Client: My target is an RNA polymerase sigma factor from Lachnospiraceae, possibly a single domain of it: MAEEEKLLMRLKNRKRNAIDEAIEVYTPYLSTVLYNMLGNRLPKEDIEEILSDVFVTLWKNADTIDLEKGTLRAYLAAVARNFALKN

My starting binder is this nanobody: QVQLVESGGGLVQSGDSLRLSCTASGRTIFIKAMGWYRQAPGKRRELVADITNDGSTNYADSVKGRFTISRDNTKDTVYLQMNSLKPEDTAVYYCNAEMKILGRQYWGKGTQVTVSS

This is the structural model for those sequences.
């Protein structure tokens, strides 16, 4: 997806508005992933904390992400699932 | 997680000025807006002023023209310049940060501002 390539390039260049866009674009999707995995058993504060961890990971590790291996969407979902399992 | 540390409160006379400051630490890249609320005894907490990351400001009608909110270049510290203080401004002033993620809000411990006549 060309939009993900542009977004990732801006993250690699440390543009602060790129993390803002990532949060806006991916929070609805990642919230659904977490809800489908965990149900209604976690407080909203715990879900916000997992999402915060996901976006910190994205911000810190953008240089290591390779879109030849998969989409940014799939990468973020995997990160979210990993944090959710650590609960 | 964001922590907010306020300073600058005190006792002053009517007509005086005070400057409050609030410094955020922690995951500050996720802060969407910072601002000040106040609560006088027997009243609800009310917004005084806020400032977003892009510099947009908002003020309560009761403080317009007297108070100015500003932010430093890093956007981790906000200031409230309070001029022409009145006894009605007496309150505990709380720093607030609203987060980009799910709109979570963090609060400082508050600083007392007392304006004597």
């Amino acid at each position: 997806m060309a939009e993900e390539e542009k977004l990732l390039m801006r993250l690699k260049n440390r543009k602060r508005n790129a993390i803002d866009e990532a949060i806006e674009v991916y929070t609805p999707y990642l919230s659904t992933v977490l809800y489908n995995m965990l149900g209604n058993r976690l407080p909203k504060e715990d879900i916000e904390e997992i999402l915060s961890d996901v976006f910190v990971t994205l911000w810190k590790n953008a240089d290591t992400i390779d879109l030849e291996k998969g989409t940014l969407r799939a990468y973020l979902a995997a990160v979210a699932r990993n944090f959710a399992l650590k609960n | 997680q964001v922590q907010l540390v306020e300073s600058g409160g005190g006792l002053v006379q009517s007509g005086d000025s005070l400057r409050l400051s609030c410094t955020a630490s922690g995951r500050t890249i996720f802060i969407k807006a910072m601002g000040w609320y106040r609560q006088a005894p027997g009243k609800r907490r009310e917004l005084v002023a806020d400032i977003t990351n892009d510099g947009s400001t908002n003020y309560a009608d009761s403080v317009k023209g007297r108070f100015t909110i500003s932010r430093d270049n890093t956007k981790d510290t906000v200031y409230l310049q309070m001029n022409s203080l009145k006894p009605e401004d007496t309150a505990v002033y709380y720093c607030n940060a609203e987060m980009k993620i799910l709109g979570r809000q963090y609060w400082g411990k508050g600083t007392q501002v007392t304006v004597s006549s």

What is the site like?

Consultant: It is a helical surface where the target's hydrophobic I23, L51, F55, V56 and W59 lie among charged residues, including R16, D20, E48 and D53. The binder meets it mainly through CDR1 and CDR3. Numbering is sequential along each chain, with no antibody scheme. All structures and binding outcomes here are computed predictions, not assay measurements.

Client: The binder's L102, in CDR3, rests against target K44, I47, E48 and L51. Does the swap L102H confer improved recognition?

Consultant: No, predicted recognition worsens sharply. The model finds no reliable placement for this candidate. A polar ring probably substitutes poorly for leucine against those aliphatic surfaces.

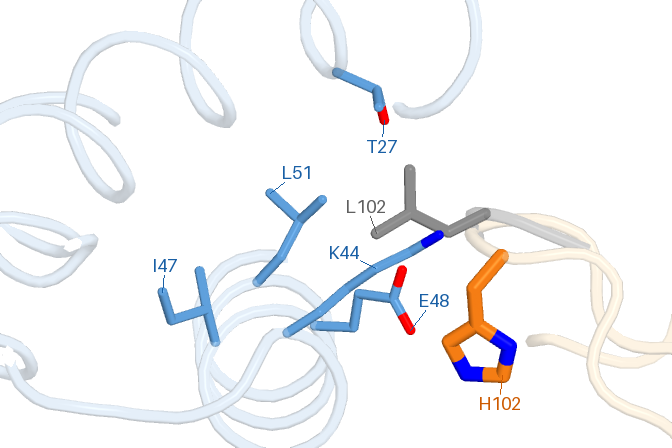
L102H beside target K44, I47, E48 and L51, with the old side chain gray, the new one orange and target residues blue. Each close-up shows one of several predicted models, with close polar atoms joined by dashes; the discussion ignores those that don't recur across predictions.

Client: Besides L102, CDR3 has I101 touching target I23, E48, L51, S52 and F55, and R104 touching E45 and salt-bridging E48. How would binding shift with I101M/L102Y/R104K?

Consultant: It is predicted to weaken. Lysine keeps the salt bridge and tyrosine hydrogen-bonds to target S31, but tyrosine loses K44 and I47, and methionine loses E48. Lost packing may outweigh the new bond, though no single swap can be blamed.

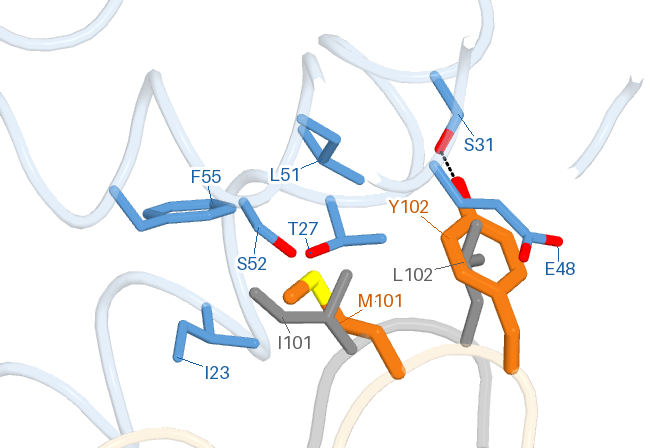
I101M/L102Y near target I23, S31, E48, L51 and F55.

Client: Take the leucine beside target I47 and E48 again. Is the effect of L102D on affinity positive, negative, or null?

Consultant: Negative, in the prediction. No dependable pose emerges, but a carboxylate would plausibly give up hydrophobic contact and repel target E48.

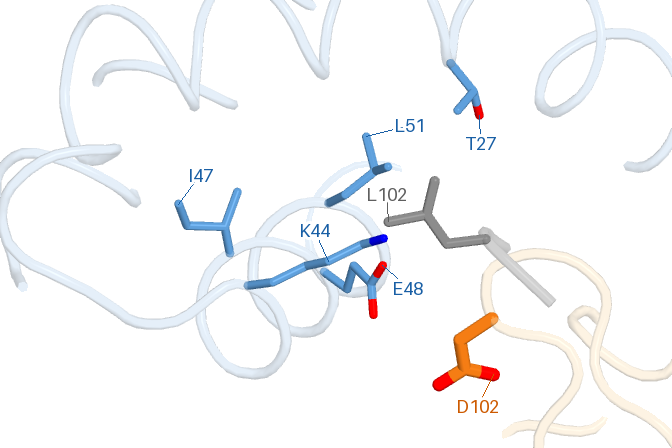
L102D with target K44, I47, E48 and L51.

Client: In CDR1, F30 lies against target I23, S52, F55 and V56. Relative to the working design, still my starting sequence, would F30N raise or lower binding?

Consultant: The expectation is much lower binding, with no trustworthy pose. Small, polar asparagine probably cannot cover that largely hydrophobic patch.

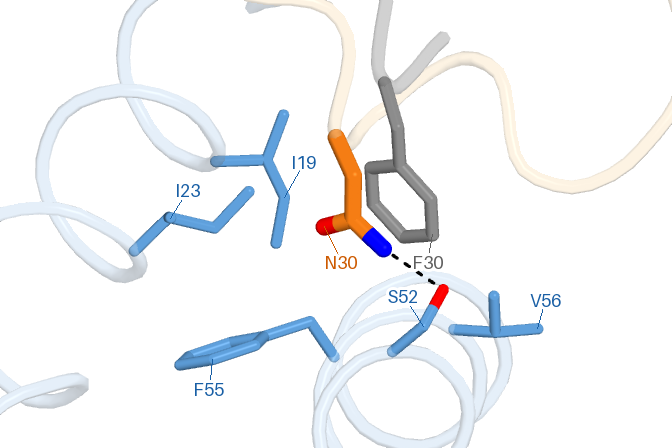
F30N with target I23, S52, F55 and V56.

Client: I'm deciding whether to order I101N, which replaces the CDR3 isoleucine nestled among target I23, L51 and F55. Does it bind better or worse?

Consultant: Far worse, as modelled. The binder cannot be placed with confidence. Burying an amide among those hydrophobic side chains likely costs hydrogen bonds to water with little in return.

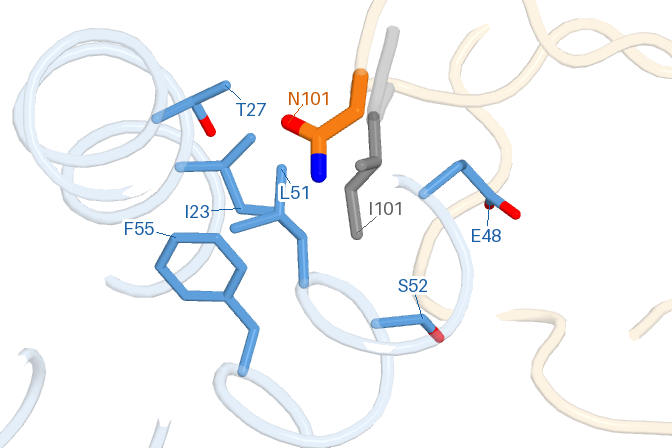
I101N laid onto the earlier design's pose, near target I23, L51, S52 and F55.

Client: CDR1's R27 hydrogen-bonds to target S52, salt-bridges D53 and touches V56, while binder F30 and I101 share target I23 and F55. Does R27D/F30Y/I101K make a better binder?

Consultant: No, a much worse one by prediction, and its pose is unresolved. An acid near target D53 and a charge in the hydrophobic patch are both suspects, but the swaps aren't separated.

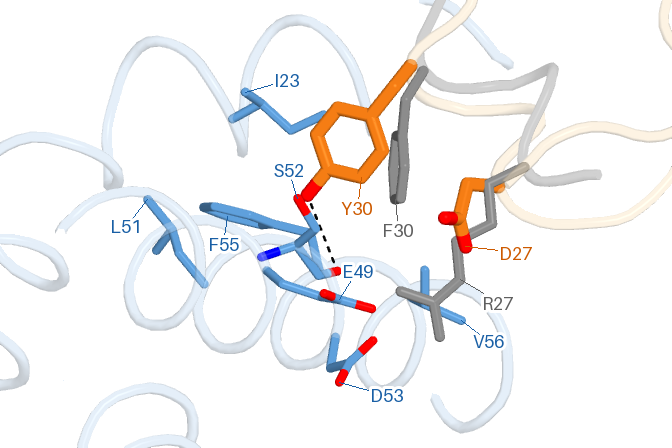
R27D/F30Y near target I23, S52, D53, F55 and V56.

Client: In CDR3, K100 salt-bridges target D20 and touches I23, and Y106 only grazes target E48. Binder R27 pairs with target D53. Does R27M/K100H/Y106V improve recognition?

Consultant: No, modelled recognition worsens. Methionine keeps only target V56, histidine hydrogen-bonds to D20 while still touching I23, and valine makes no lasting contact. The pose shifts, adding hydrogen bonds from the binder's T28 backbone to target R16 and from binder N53 to target D20. These may not repay the lost salt bridges.

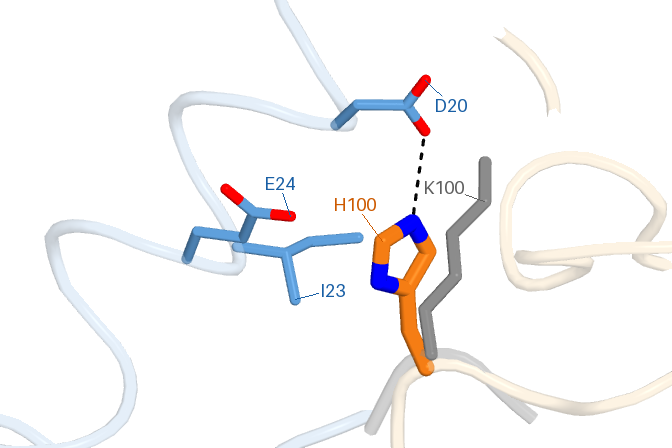
K100H with target D20, I23 and E24.

Client: CDR1's I29 leans on target R16 and W59. How would binding shift if the binder took on I29M?

Consultant: It is predicted to strengthen, so I29M joins the working design. Methionine keeps those contacts and also reaches target I19, probably because it is longer and more flexible.

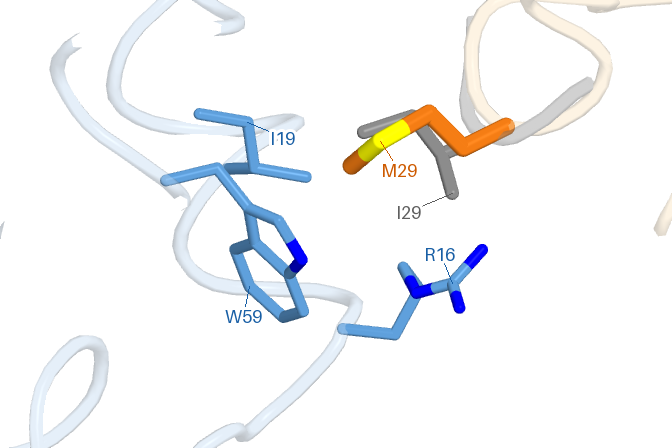
I29M with target R16, I19 and W59.

Client: CDR2's N53 has no stable contact, binder K100 pairs with target D20, and binder I101 sits on the hydrophobic patch. Is the effect of N53S/K100F/I101V positive, negative, or null?

Consultant: Strongly negative, as computed. Without a credible pose, I can only suggest that losing the salt bridge while shrinking its hydrophobic neighbor unseats CDR3.

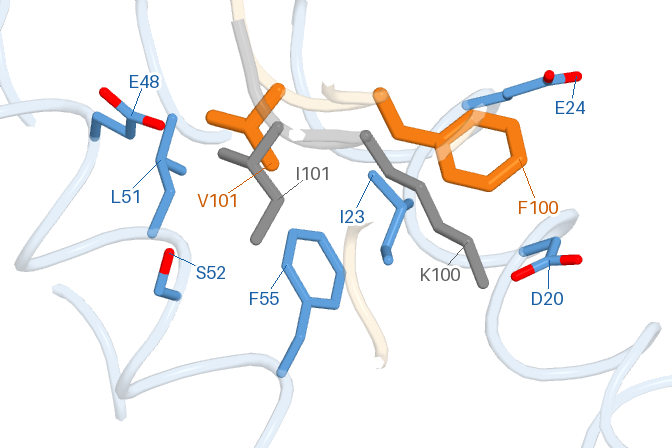
K100F/I101V near target D20, I23, L51 and F55.

Client: Would I101V alone, trimming the side chain that spans target I23, E48, L51, S52 and F55, raise or lower binding?

Consultant: Lower it, the model suggests. Valine loses target E48 and F55, and binder L102 lets go of target K44, although binder Y106 gains a hydrogen bond to target E49. Isoleucine's extra carbon seems to help fill this spot.

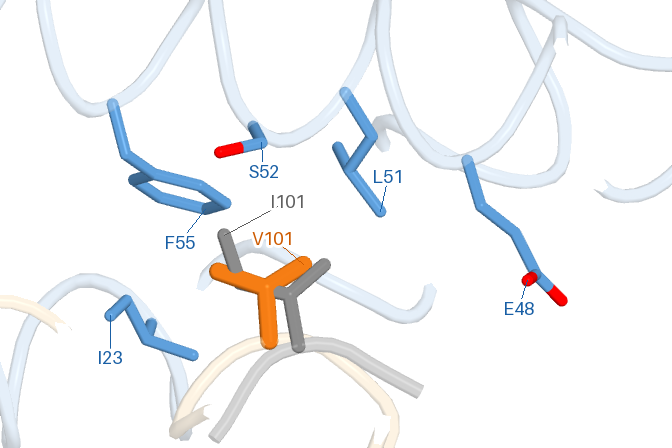
I101V with target I23, E48, L51, S52 and F55.

Client: I'm considering N53S/I101V/L102N. Binder N53 is free of steady contacts and I101 reaches target F55. Binder L102 now touches target T27 too, and its backbone hydrogen-bonds to target K44. Better or worse?

Consultant: Worse; predicted binding drops. Serine stays uninvolved, valine again misses target F55, and asparagine turns to E48 and S52, hydrogen-bonding to E49. Binder R27 also loses its hydrogen bond to target S52. Reduced hydrophobic packing by CDR3 is a plausible cause.

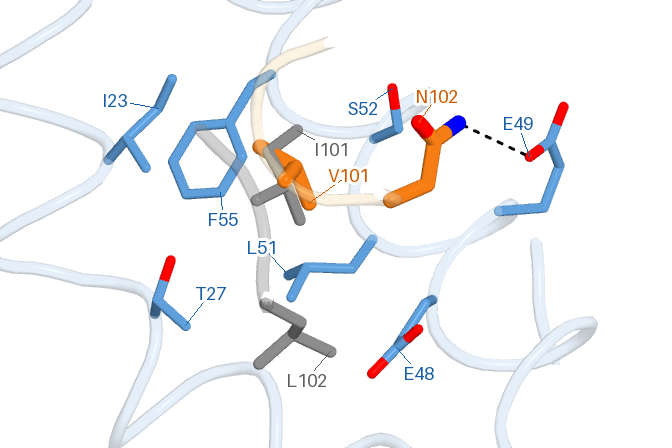
I101V/L102N near target E48, E49, L51, S52 and F55.

Client: Binder R27 engages target S52, D53 and V56, and binder I101 and L102 both meet target L51. Does R27K/I101P/L102I make a better binder?

Consultant: No, a far worse one is expected. This candidate has no settled pose, so contacts can't explain it. Proline might distort CDR3, but the other swaps could contribute.

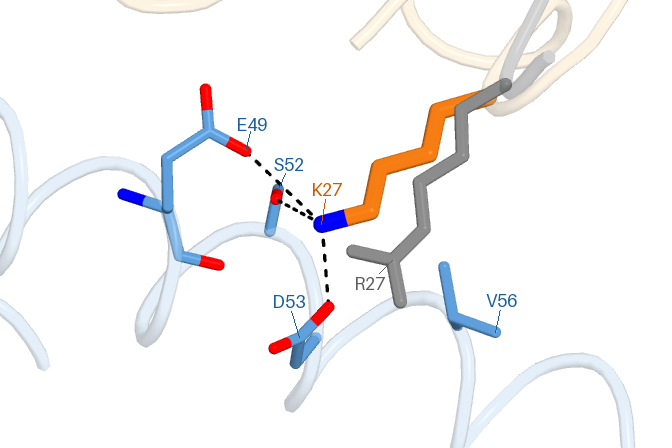
R27K with target E49, S52, D53 and V56.

Client: Binder K100 salt-bridges target D20, I101 covers the hydrophobic patch, and R104 now bridges target E48 and E49. Does K100S/I101V/R104L improve recognition?

Consultant: No, computed recognition worsens greatly. Serine just brushes target I23, valine loses S52 and F55, and leucine lies against K44, E45 and E48 without charge pairing. Binder R27 sheds contacts too. Losing salt bridges and packing together is probably too costly.

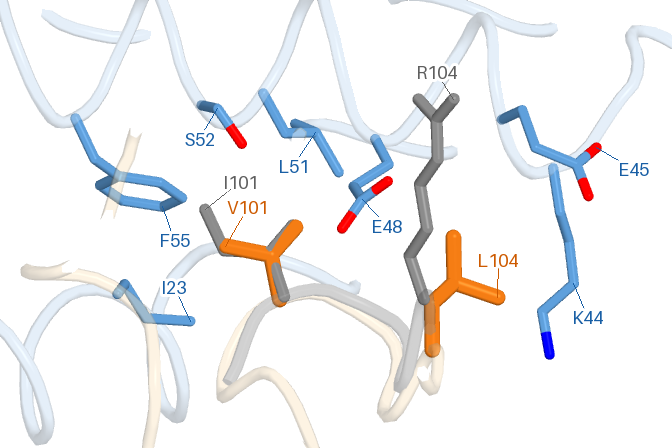
I101V/R104L near target I23, K44, E45, E48 and L51.

Client: How would binding shift with K100F alone, replacing the lysine that meets target D20 and I23?

Consultant: It would likely weaken a great deal, and the model offers no convincing placement. With its present neighbors, the lysine's pairing with target D20 seems important, and phenylalanine cannot supply it.

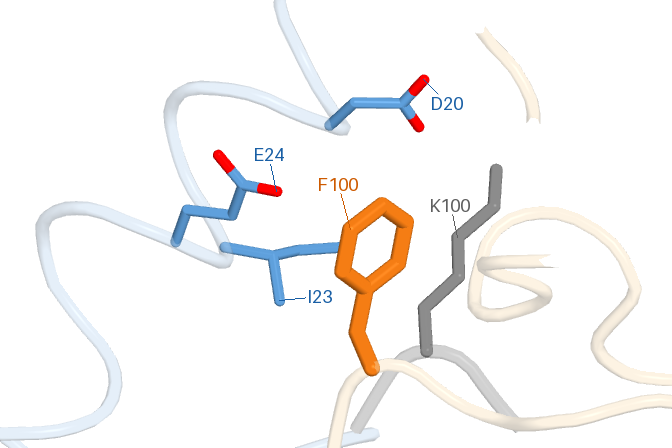
K100F with target D20, I23 and E24.

Client: And L102N alone, replacing the leucine against target T27, K44, I47, E48 and L51: positive, negative, or null?

Consultant: Heavily negative, by prediction, with the pose left uncertain. The current arrangement appears to rely on leucine's packing. The drop is milder when N53S/I101V accompanies this swap, which suggests that context matters.

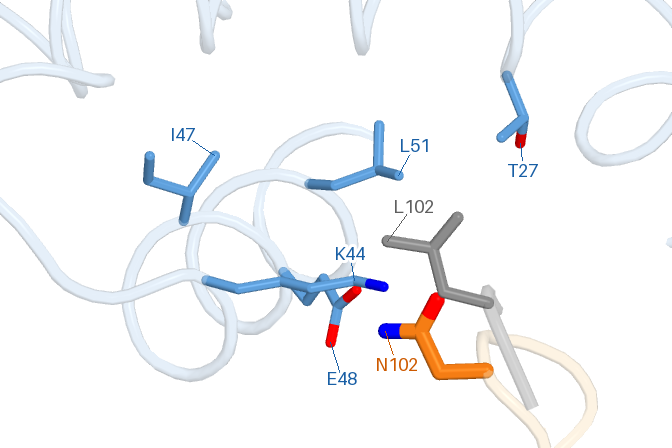
L102N with target T27, K44, I47, E48 and L51.

Client: Binder F30 touches target I23, S52, F55 and V56, K100 pairs with target D20, and L102 covers target I47 and L51. Would F30L/K100F/L102N raise or lower binding?

Consultant: Raise it, according to the prediction, so these swaps join I29M in the working design. Leucine touches target S52 and V56, phenylalanine rests on D20 and I23, and asparagine meets E48. The pose shifts: binder R27 gains a salt bridge to target E49, the binder's T28 backbone hydrogen-bonds to target R16, and binder N53 to target D20. In exchange, R27 loses its bond to target S52, and binder M29 leaves R16.

K100F and L102N are each very damaging alone, so the combination probably supports a different seating. The smaller residue at binder position 30 may permit that, but no candidate isolates F30L.

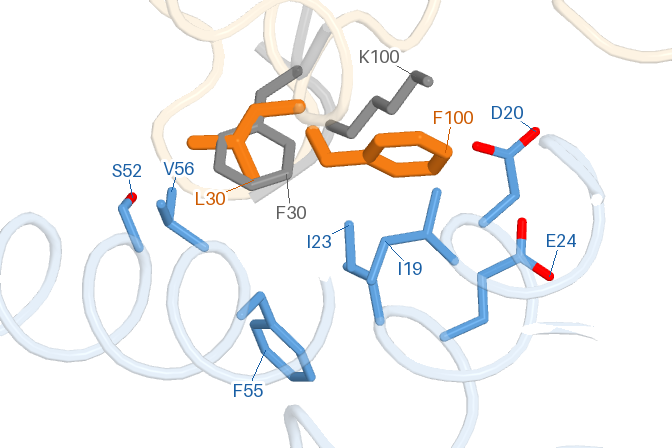
F30L/K100F near target D20, I23, S52, F55 and V56.

Client: Binder R27 now salt-bridges target E49 and D53 and touches V56. If I order R27V, should I expect better or worse binding?

Consultant: Worse; modelled binding drops. Valine only skims target V56, and the missing salt bridges are the likely reason.

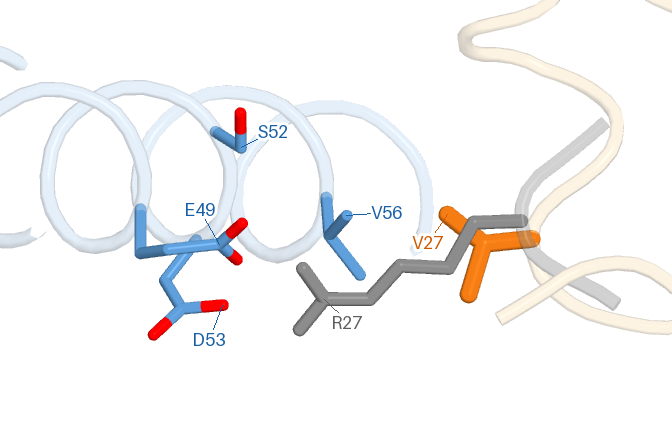
R27V with target E49, S52, D53 and V56.

Client: Which design comes out best overall?

Consultant: The one carrying I29M/F30L/K100F/L102N. It is predicted to bind far better than the start, with moderate confidence in its interface. Its sequence is: QVQLVESGGGLVQSGDSLRLSCTASGRTMLIKAMGWYRQAPGKRRELVADITNDGSTNYADSVKGRFTISRDNTKDTVYLQMNSLKPEDTAVYYCNAEMFINGRQYWGKGTQVTVSS

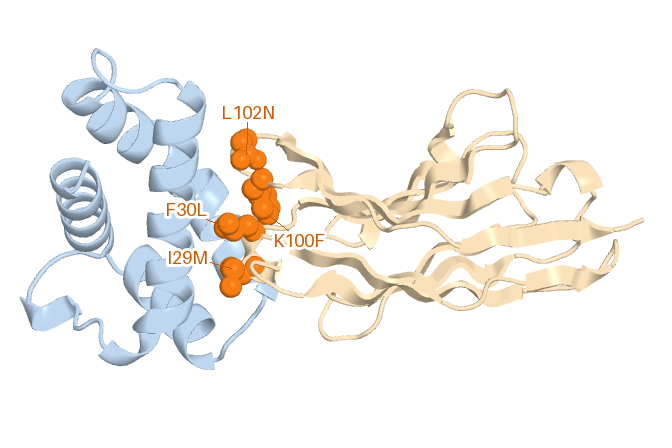
The whole final complex, with the target pale blue, the binder pale orange and side chains that differ from the start as orange spheres.

Client: So what does this target want from a binder?

Consultant: The predictions favor a hydrophobic center with polar partners around it. Keep isoleucine at binder position 101, against target L51 and F55, where even valine falls short. In CDR1, they favor arginine at 27 for target E49 and D53, methionine at 29 beside target W59, and a hydrophobic residue at 30 over target V56. At the rim, binder N53 hydrogen-bonds to target D20, while the binder's T28 and framework T74 backbones and framework D76 hold target R16.

Binder positions 100 and 102 depend on the pose: lysine and leucine suit the original one, while phenylalanine and asparagine succeed together with L30. Avoid asparagine at 30 or 101, removing the positive charge at 27, and lone polar swaps at 102. Don't assume that a swap behaves the same alone as in combination.